Minibinder against a ParB/Sulfiredoxin domain protein: substitution notes

The target is a ParB/Sulfiredoxin domain-containing protein from Salipaludibacillus, and the sequence used here may be only one domain of it. The binder is a 93-residue helical minibinder. Nothing here has been tested in a lab: the structures are computed, and each effect is called from how a structure prediction model scores the interface.

Target sequence: MRLSVELIDLQPSQLYLNRNKLRTLIMEGFQAEEIESDPLPVIKYNGELVLIDGHTKAFLADQQGVKNITVKYLAEVDHLNMYQKNVNLCKQEEITLIRDLAKQIIPHEDFERQWVQKHKSTTASNKGIQNDQ

Starting design: NYADEIFDELFDMNEEELKKAALEVIKLFKELGLEDYAEEFEAKLKKLLKEIDNAKDDKERAQRKIILAVAIGQYIQKAIKPIIDEEIKEELK

Co-folded model of the target and the binder:
């Protein structure tokens, strides 16, 4: 289901932004209007709208002065517990608005080590068990 | 390439270096005849510098400095796009 929501109502579920991804989107000329064609996925958790992907695009839309973006509401997602844990991590670090991610833009190598490897270890363990079956 | 290196350097610049970089981009817009972009970025720069000066603490100031760096990167892309497009056309002829 497609919704127009205010950026200030989105709770991040990603603690960092990858500097390389940010550079790529900027240099490709990303404009917030592109989100209308490719809505960002959200879930509802504890009465909040939680952004589960597209944090760099949401951040750039905010920087471009956009107040509202198009999201797609997902009724069910795999790994809900992971997103709940990640939301709690964001709140612990005072990341409660998309614009708060400005202080969490880190080099690609640090993003891979501090974020992707944590989630890859959990996901790869599950995927490896499935693939070995 | 130079554009990727310039972008990465923006995140390491201090406030004075960022102001200088923004003014160079504005100057480039004017040299390119893109006065609407120059006026737009001048207004945004003034607002962002005021927000940096009004930051309550070092955390907020650092966050607002990064926001300025991102804005500069976006306007650099707008300034170089016509140049890149022309170079691609020359290589294809």
């Amino acid at each position: 289901m497609r919704l127009s929501v205010e950026l200030i109502d989105l709770q991040p579920s990603q603690l960092y932004l990858n500097r390389n991804k940010l550079r790529t989107l900027i240099m490709e000329g990303f404009q917030a209007e592109e989100i209308e064609s490719d809505p960002l996925p959200v879930i509802k958790y504890n009465g909040e709208l939680v952004l589960i992907d597209g944090h760099t695009k949401a951040f750039l839309a905010d920087q471009q002065g956009v107040k509202n973006i198009t999201v797609k509401y997902l009724a069910e997602v795999d790994h809900l517990n992971m997103y709940q844990k990640n939301v709690n991590l964001c709140k612990q670090e005072e990341i409660t608005l998309i614009r708060d991610l400005a202080k969490q833009i880190i080099p690609h190598e640090d993003f891979e080590r501090q974020w992707v490897q944590k989630h890859k270890s959990t996901t790869a363990s599950n995927k490896g068990i499935q693939n070995d079956q | 390439n130079y554009a990727d290196e310039i972008f990465d350097e923006l995140f390491d610049m201090n406030e004075e270096e960022l102001k200088k970089a923004a003014l160079e981009v504005i100057k480039l817009f004017k040299e390119l005849g893109l006065e609407d972009y120059a006026e737009e970025f001048e207004a945004k720069l003034k607002k962002l510098l005021k927000e940096i000066d009004n930051a309550k603490d070092d955390k907020e100031r650092a966050q607002r400095k990064i926001i300025l760096a991102v804005a500069i990167g976006q306007y650099i892309q707008k300034a170089i796009k016509p140049i890149i497009d022309e170079e691609i056309k020359e290589e294809l002829k």

In the starting model the binder lies on the target mainly through its helices 1 and 4. On helix 1, binder F7 rests on target L22, R23 and I26, while binder F11 covers target R19, L22 and I105. Binder D4 and D8 both form salt bridges with target R23. On helix 4, binder V70 meets target F59, I67 meets Q63, I66 meets A102, and Q74 and Q77 reach target I26, with Q77 also touching M27 and G29. Binder Q63 sits by target A102 and hydrogen-bonds to the backbone of R99. Helix 3 adds one contact, a hydrogen bond from binder K44 to the backbone of target Q63. The site is therefore mixed: a greasy strip around L22, I26, M27 and F59, with positive charge close by at R19, R23, R99 and K103, and one acid, D100.

Each step below changes the reference, meaning the best-scoring design up to that point. A substitution is carried forward only when its step becomes the new reference.

1. Step 1 is Q77E, on helix 4. In the reference, binder Q77 lies against target I26, M27 and G29. Q77E may render the binder less potent at binding the target than the reference, according to the prediction, so Q77 stays. The new E77 keeps the same three neighbors, while the hydrogen bond between binder Q74 and target Q64 disappears from the model. The change swaps a neutral amide for a negative charge, but the contacts at 77 do not explain the drop.

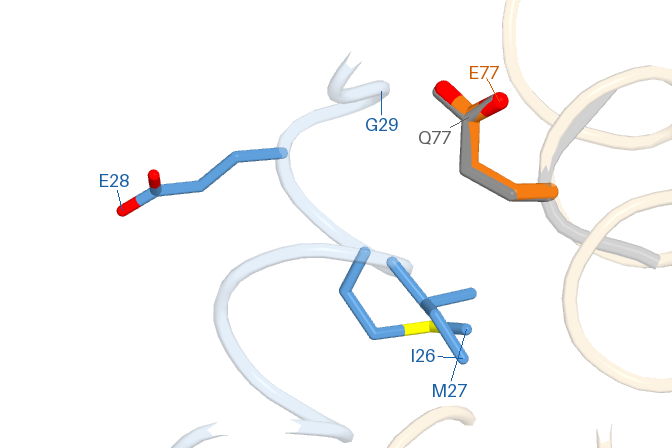
Close-up of Q77E, with the old side chain in gray, the new one in orange and target residues I26, M27, E28 and G29 in blue. Throughout, dashed lines are the polar contacts of just the one model drawn; the text goes by what most predictions agree on, which may be fewer bonds.

2. Step 2 is D4E/Q63K/G73A. Binder D4, on helix 1, sits on target R23 and forms a salt bridge with it. Binder Q63, on helix 4, touches target A102 and hydrogen-bonds to the backbone of R99. Binder G73, also on helix 4, only grazes target I26. Carrying D4E/Q63K/G73A, the binder is predicted to attach to the target more firmly, and the triple variant becomes the reference. E4 keeps the salt bridge with R23, K63 gains one with target D100 while still touching A102, and A73 now rests on I26. Binder F7 also picks up target R19. Opposite charges at K63 and D100 are a plausible contributor, but the three substitutions came together and the gain cannot be assigned to any one of them.

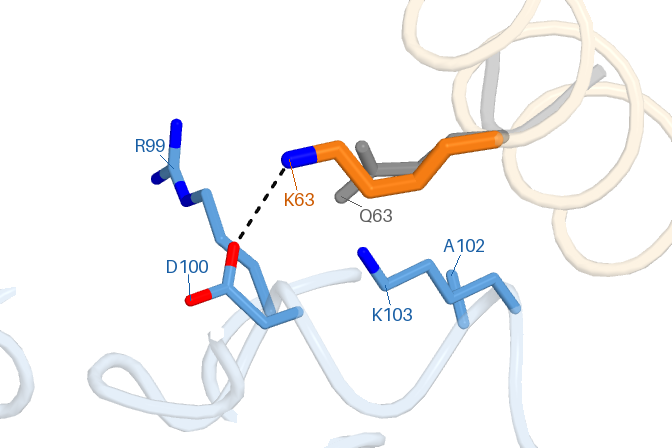
Close-up of Q63K beside target residues R99, D100, A102 and K103.

3. Step 3 is D8E, on helix 1. In this reference, binder D8 makes a salt bridge with target R19. Per the model, D8E probably does not alter affinity for the target to any clear degree, and D8 is retained. The longer E8 forms salt bridges with both R19 and R23 and lies along R19. Both side chains are acids facing basic residues, which may be why the exchange is close to neutral.

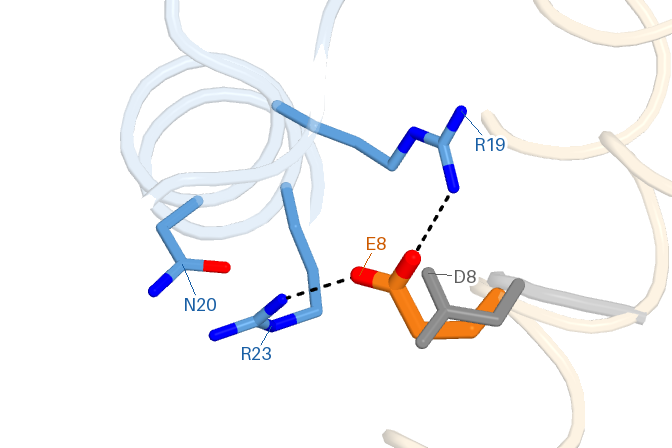
Close-up of D8E near target residues R19, N20 and R23.

4. Step 4 is E4N, at the helix 1 position changed in step 2. Binder E4 leans on target R23 and is salt-bridged to it. For E4N, the model expects binding to hold at about the same level, and E4 remains in the reference. N4 still lies against R23 but, being uncharged, has no salt bridge. On the far side of the interface, binder K59 no longer pairs with target E94, and its close approach to the like-charged K103 goes too. The modelled E4–R23 salt bridge thus seems to add little that the score can detect, perhaps because the contact with R23 survives without it.

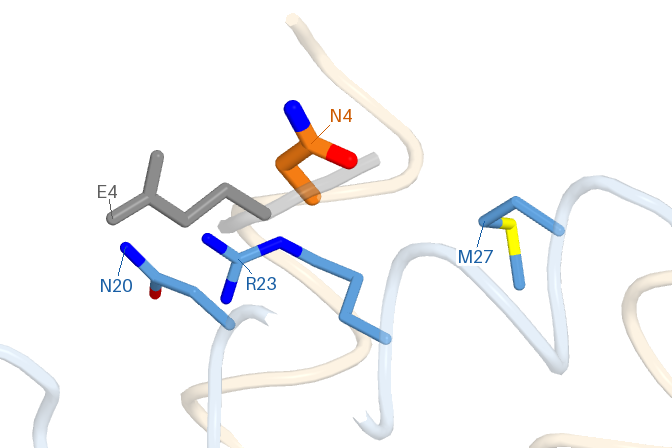
Close-up of E4N with target residues N20, R23 and M27.

5. Step 5 is I66G, on helix 4. Binder I66 rests on target A102. One would expect the I66G variant to bind the target more tightly than the reference, so G66 is carried forward. With the side chain gone, position 66 has only a marginal contact with A102. Elsewhere, binder K63 now also lies along target R99 and K103, and binder D12 forms a salt bridge with R19, while the K59–E94 pair is lost. Glycine is usually a poor helix residue, so the result is not an obvious one; a likely reading is that less bulk beside A102 suits the neighboring contacts.

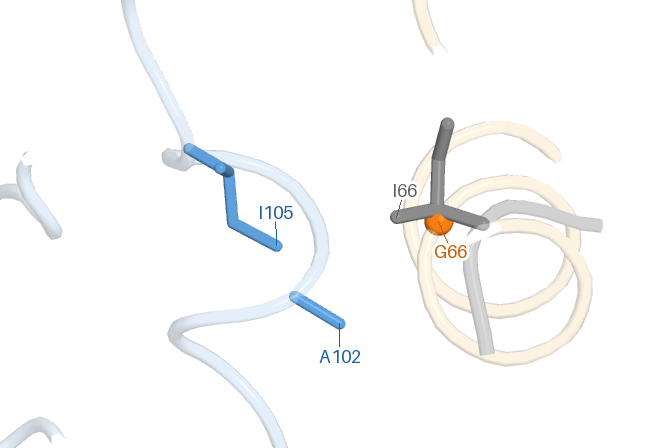
Close-up of I66G with target residues A102 and I105.

6. Step 6 is I67V, one position along helix 4. Binder I67 contacts target Q63 and A102. I67V may render the binder about equally potent at binding the target, by the model's estimate, and I67 is kept. V67 holds on to Q63 but no longer reaches A102, and the salt bridge between binder K59 and target E94 returns. Valine is only slightly smaller than isoleucine and just as nonpolar, which probably explains why so little changes.

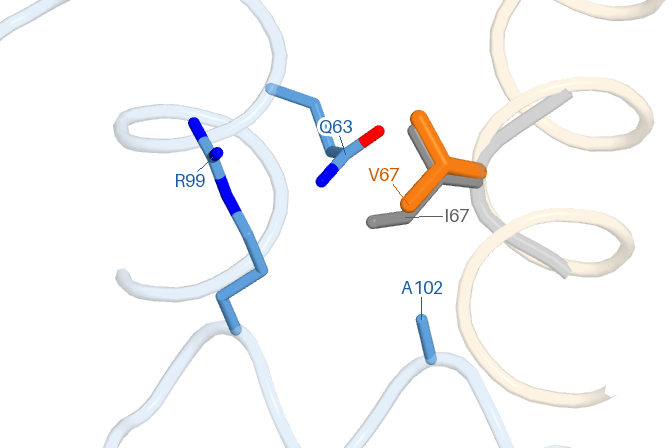
Close-up of I67V with target residues Q63, R99 and A102.

7. Step 7 is Q74M, on helix 4. Binder Q74 touches target I26 and hydrogen-bonds to target Q64. Carrying Q74M, the binder is expected to hold the target more firmly, and M74 joins the reference. The hydrogen bond is given up, and M74 instead lies against I26, Q63 and Q64. A nonpolar side chain next to I26 probably repays the lost polar contact.

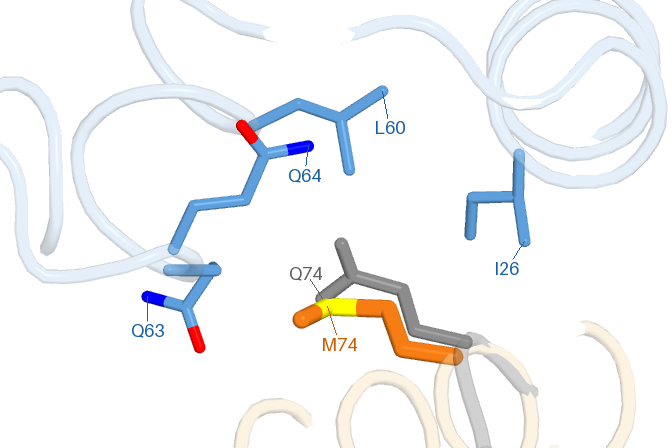
Close-up of Q74M with target residues I26, L60, Q63 and Q64.

8. Step 8 is F11S/K44N/A62V. Binder F11, on helix 1, covers target R19 and I105. Binder K44, on helix 3, has a slight contact with target Q63, and binder A62, on helix 4, has slight ones with A102 and K103. Per the model, F11S/K44N/A62V probably lowers affinity for the target by a wide margin, and all three substitutions are dropped. The model does not settle on a trustworthy arrangement for this variant, so no new contacts can be read. Replacing a large aromatic ring with small, polar serine is the most drastic change of the three, but they were not tested separately.

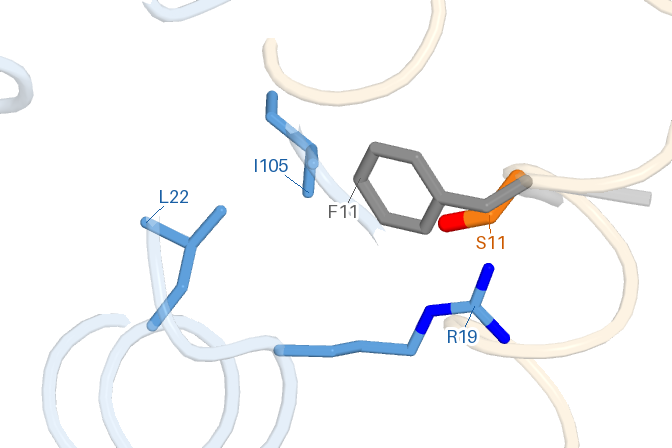
Close-up of F11S with target residues R19, L22 and I105.

9. Step 9 is F11L, which tests position 11 alone. Binder F11 again sits on target R19 and I105. For F11L, the model expects binding to fall, so F11 stays. L11 touches the same two target residues, and two contacts even appear elsewhere: binder A3 with target M27, and the backbone of binder I67 hydrogen-bonding to target Q63. The list of contacts therefore does not show the loss; leucine is smaller and has no aromatic ring, so it may simply cover R19 and I105 less well.

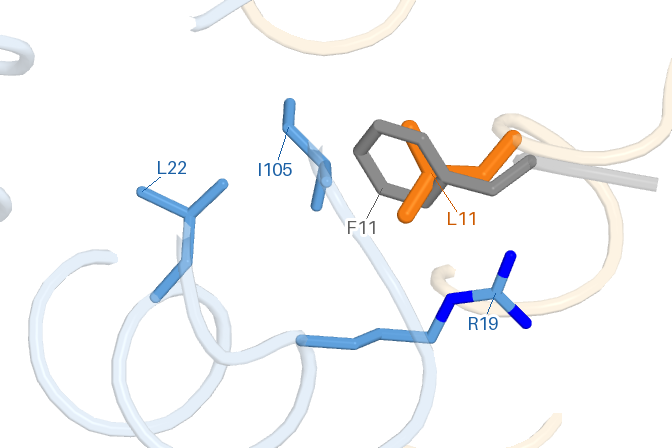
Close-up of F11L with target residues R19, L22 and I105.

10. Step 10 is G66Y, which puts a large side chain where step 5 removed one. Binder G66 has only a faint contact with target A102. One would expect the G66Y variant, compared with the reference, to bind the target more weakly, and G66 is retained. Y66 does lie against A102, but binder K63 loses its contact with target R99. As in step 5, the inference is that bulk at this position costs more than its own contact returns.

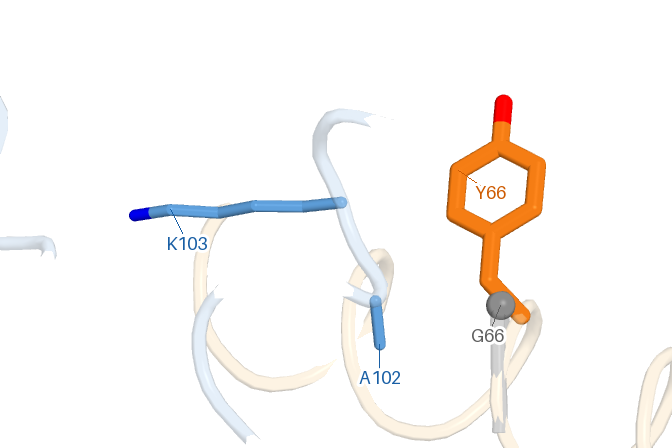
Close-up of G66Y with target residues A102 and K103.

11. Step 11 is I6L, on helix 1. Binder I6 has no steady contact with the target. I6L may render the binder roughly as potent at binding the target as the reference, in the model's view, and I6 stays. L6 does not touch the target either. One nonpolar residue replaces another of the same size away from the interface, so little effect is to be expected.

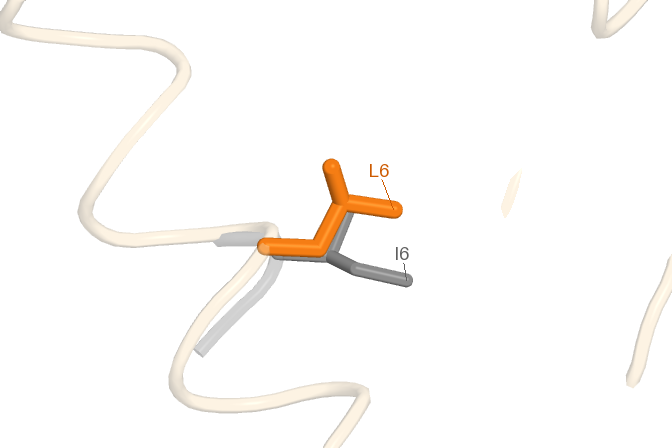
Close-up of I6L, where no target residue is close enough to be drawn.

12. Step 12 is E4A/F11W/D12N/A73S. Binder E4 contacts target R23 and is salt-bridged to it, F11 covers R19 and I105, D12 forms a salt bridge with R19, and A73 lightly touches I26. Carrying E4A/F11W/D12N/A73S, the binder is predicted to attach to the target far less firmly, and none of the four is adopted. A4 still sits by R23 without the salt bridge, W11 meets the same two residues as F11, N12 has no steady contact, and S73 rests on I26. Two salt bridges to basic target residues are gone, but E4N lost one of them at no clear cost, so that loss alone is a weak explanation. The set cannot be untangled further.

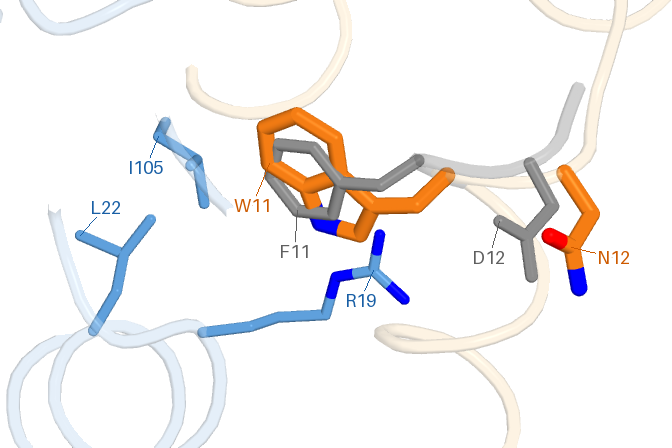
Close-up of F11W and D12N with target residues R19, L22 and I105.

13. Step 13 is D8N, on helix 1. In the current reference, binder D8 makes only light contact with target R19. Per the model, D8N probably does not alter affinity for the target noticeably, and D8 is kept. N8 has the same light contact. Since D8 has no salt bridge in this reference, removing its charge probably gives up little.

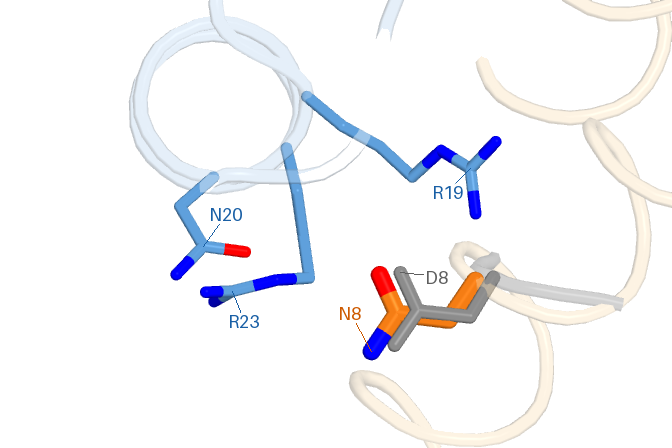
Close-up of D8N with target residues R19, N20 and R23.

14. Step 14 is E4L, on helix 1. Binder E4 lies on target R23 and forms a salt bridge with it. For E4L, the model expects binding to hold at about its present level, and E4 stays. L4 keeps the contact with R23 and loses the salt bridge, just as N4 did. Position 4 seems tolerant as long as the side chain still lies against R23.

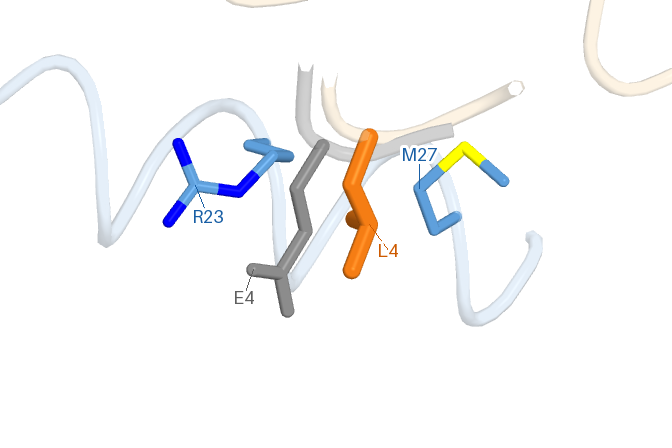
Close-up of E4L with target residues R23 and M27.

15. Step 15 is K44A/G66D/I67E/V70E. Binder K44 lightly touches target Q63, and G66 lightly touches A102. Binder I67 contacts Q63, R99 and A102, and V70 lies on F59 and Q63. One would expect the K44A/G66D/I67E/V70E variant to bind the target much more weakly than the reference, and all four are discarded. The model gives no dependable placement, so there are no new contacts to describe. Two nonpolar contact residues have become charged, which likely contributes, though the shares of the four remain unknown.

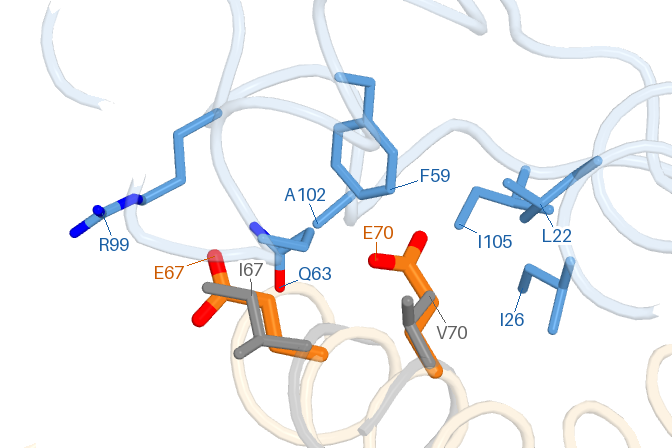
Close-up of V70E and I67E, with the variant laid onto the earlier design's pose, near target residues L22, I26, F59, Q63, R99, A102 and I105.

16. Step 16 is A3F/D8E/D53K/A69I. Binder A3 just reaches target M27 and D8 just reaches R19, both from helix 1. Binder D53, on helix 3, and A69, on helix 4, have no steady target contact. A3F/D8E/D53K/A69I may render the binder more potent at binding the target than the reference, again as a prediction, and all four substitutions are carried forward. F3 now covers target R23, I26 and M27, and E8 forms salt bridges with R19 and R23. The backbone of binder I67 hydrogen-bonds to target Q63, while F7 loses I26 and D12 loses its salt bridge with R19. K53 and I69 still do not touch the target. The broad nonpolar face of F3 is a reasonable source of the gain, but no step isolates it, and D8E alone made no clear difference on an earlier reference.

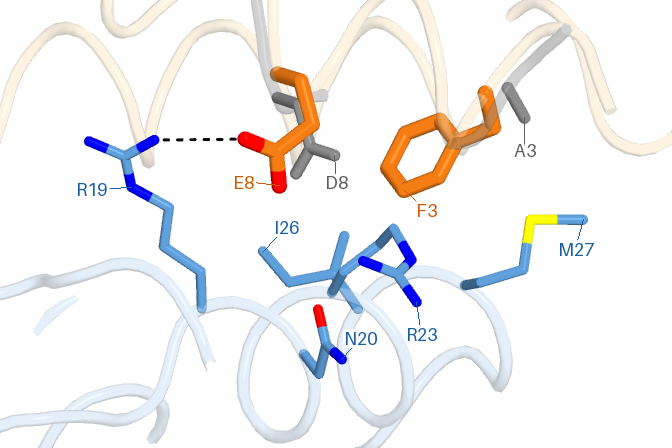
Close-up of A3F and D8E with target residues R19, N20, R23, I26 and M27.

The variant from step 16 is the overall best, and the model ranks it far above the starting design. It carries A3F, D4E, D8E, D53K, Q63K, I66G, A69I, G73A and Q74M.

Final design: NYFEEIFEELFDMNEEELKKAALEVIKLFKELGLEDYAEEFEAKLKKLLKEIKNAKDDKERAKRKGILIVAIAMYIQKAIKPIIDEEIKEELK

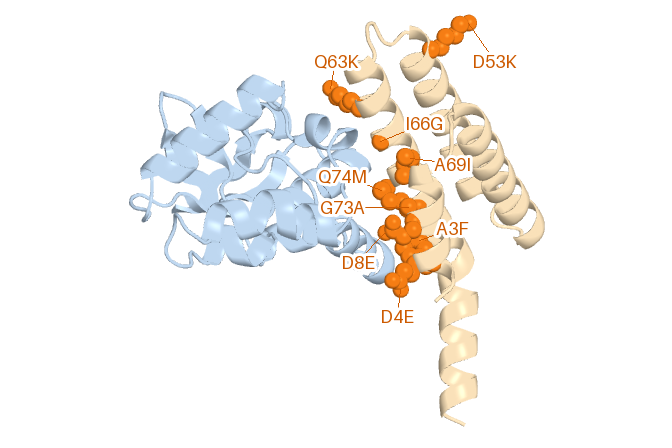
The whole final complex, with the target in pale blue, the binder in pale orange and the side chains that differ from the start as orange spheres.

What this target wants from a binder, as far as the predictions favor anything, is nonpolar cover over the strip from target L22 to M27 and over F59, with suitable charges at its edges. On helix 1, position 11 calls for phenylalanine: leucine alone is predicted to be worse, and the sets containing serine or tryptophan do far worse, though those sets do not isolate position 11. Phenylalanine at 3 and 7 fits the same surface in the final model, but position 3 was changed only in company and position 7 never was. Acids at 4 and 8 suit target R19 and R23 and form salt bridges there, yet neutral replacements at either position score about the same, so these charges look helpful at most, not essential.

On helix 4, position 66 should stay small, since glycine outscores isoleucine and tyrosine is worse than glycine. Position 67 accepts isoleucine or valine, and position 74 favors methionine over glutamine beside I26. Position 77 is better left as neutral glutamine than made glutamate. Lysine at 63 faces target D100 and fits by charge, though its benefit was never separated from its partners. Above all, the predictions advise against acids at 67 and 70, where the binder meets target F59, Q63 and A102; that warning rests on a combined set, so it is sensible caution and not a settled rule.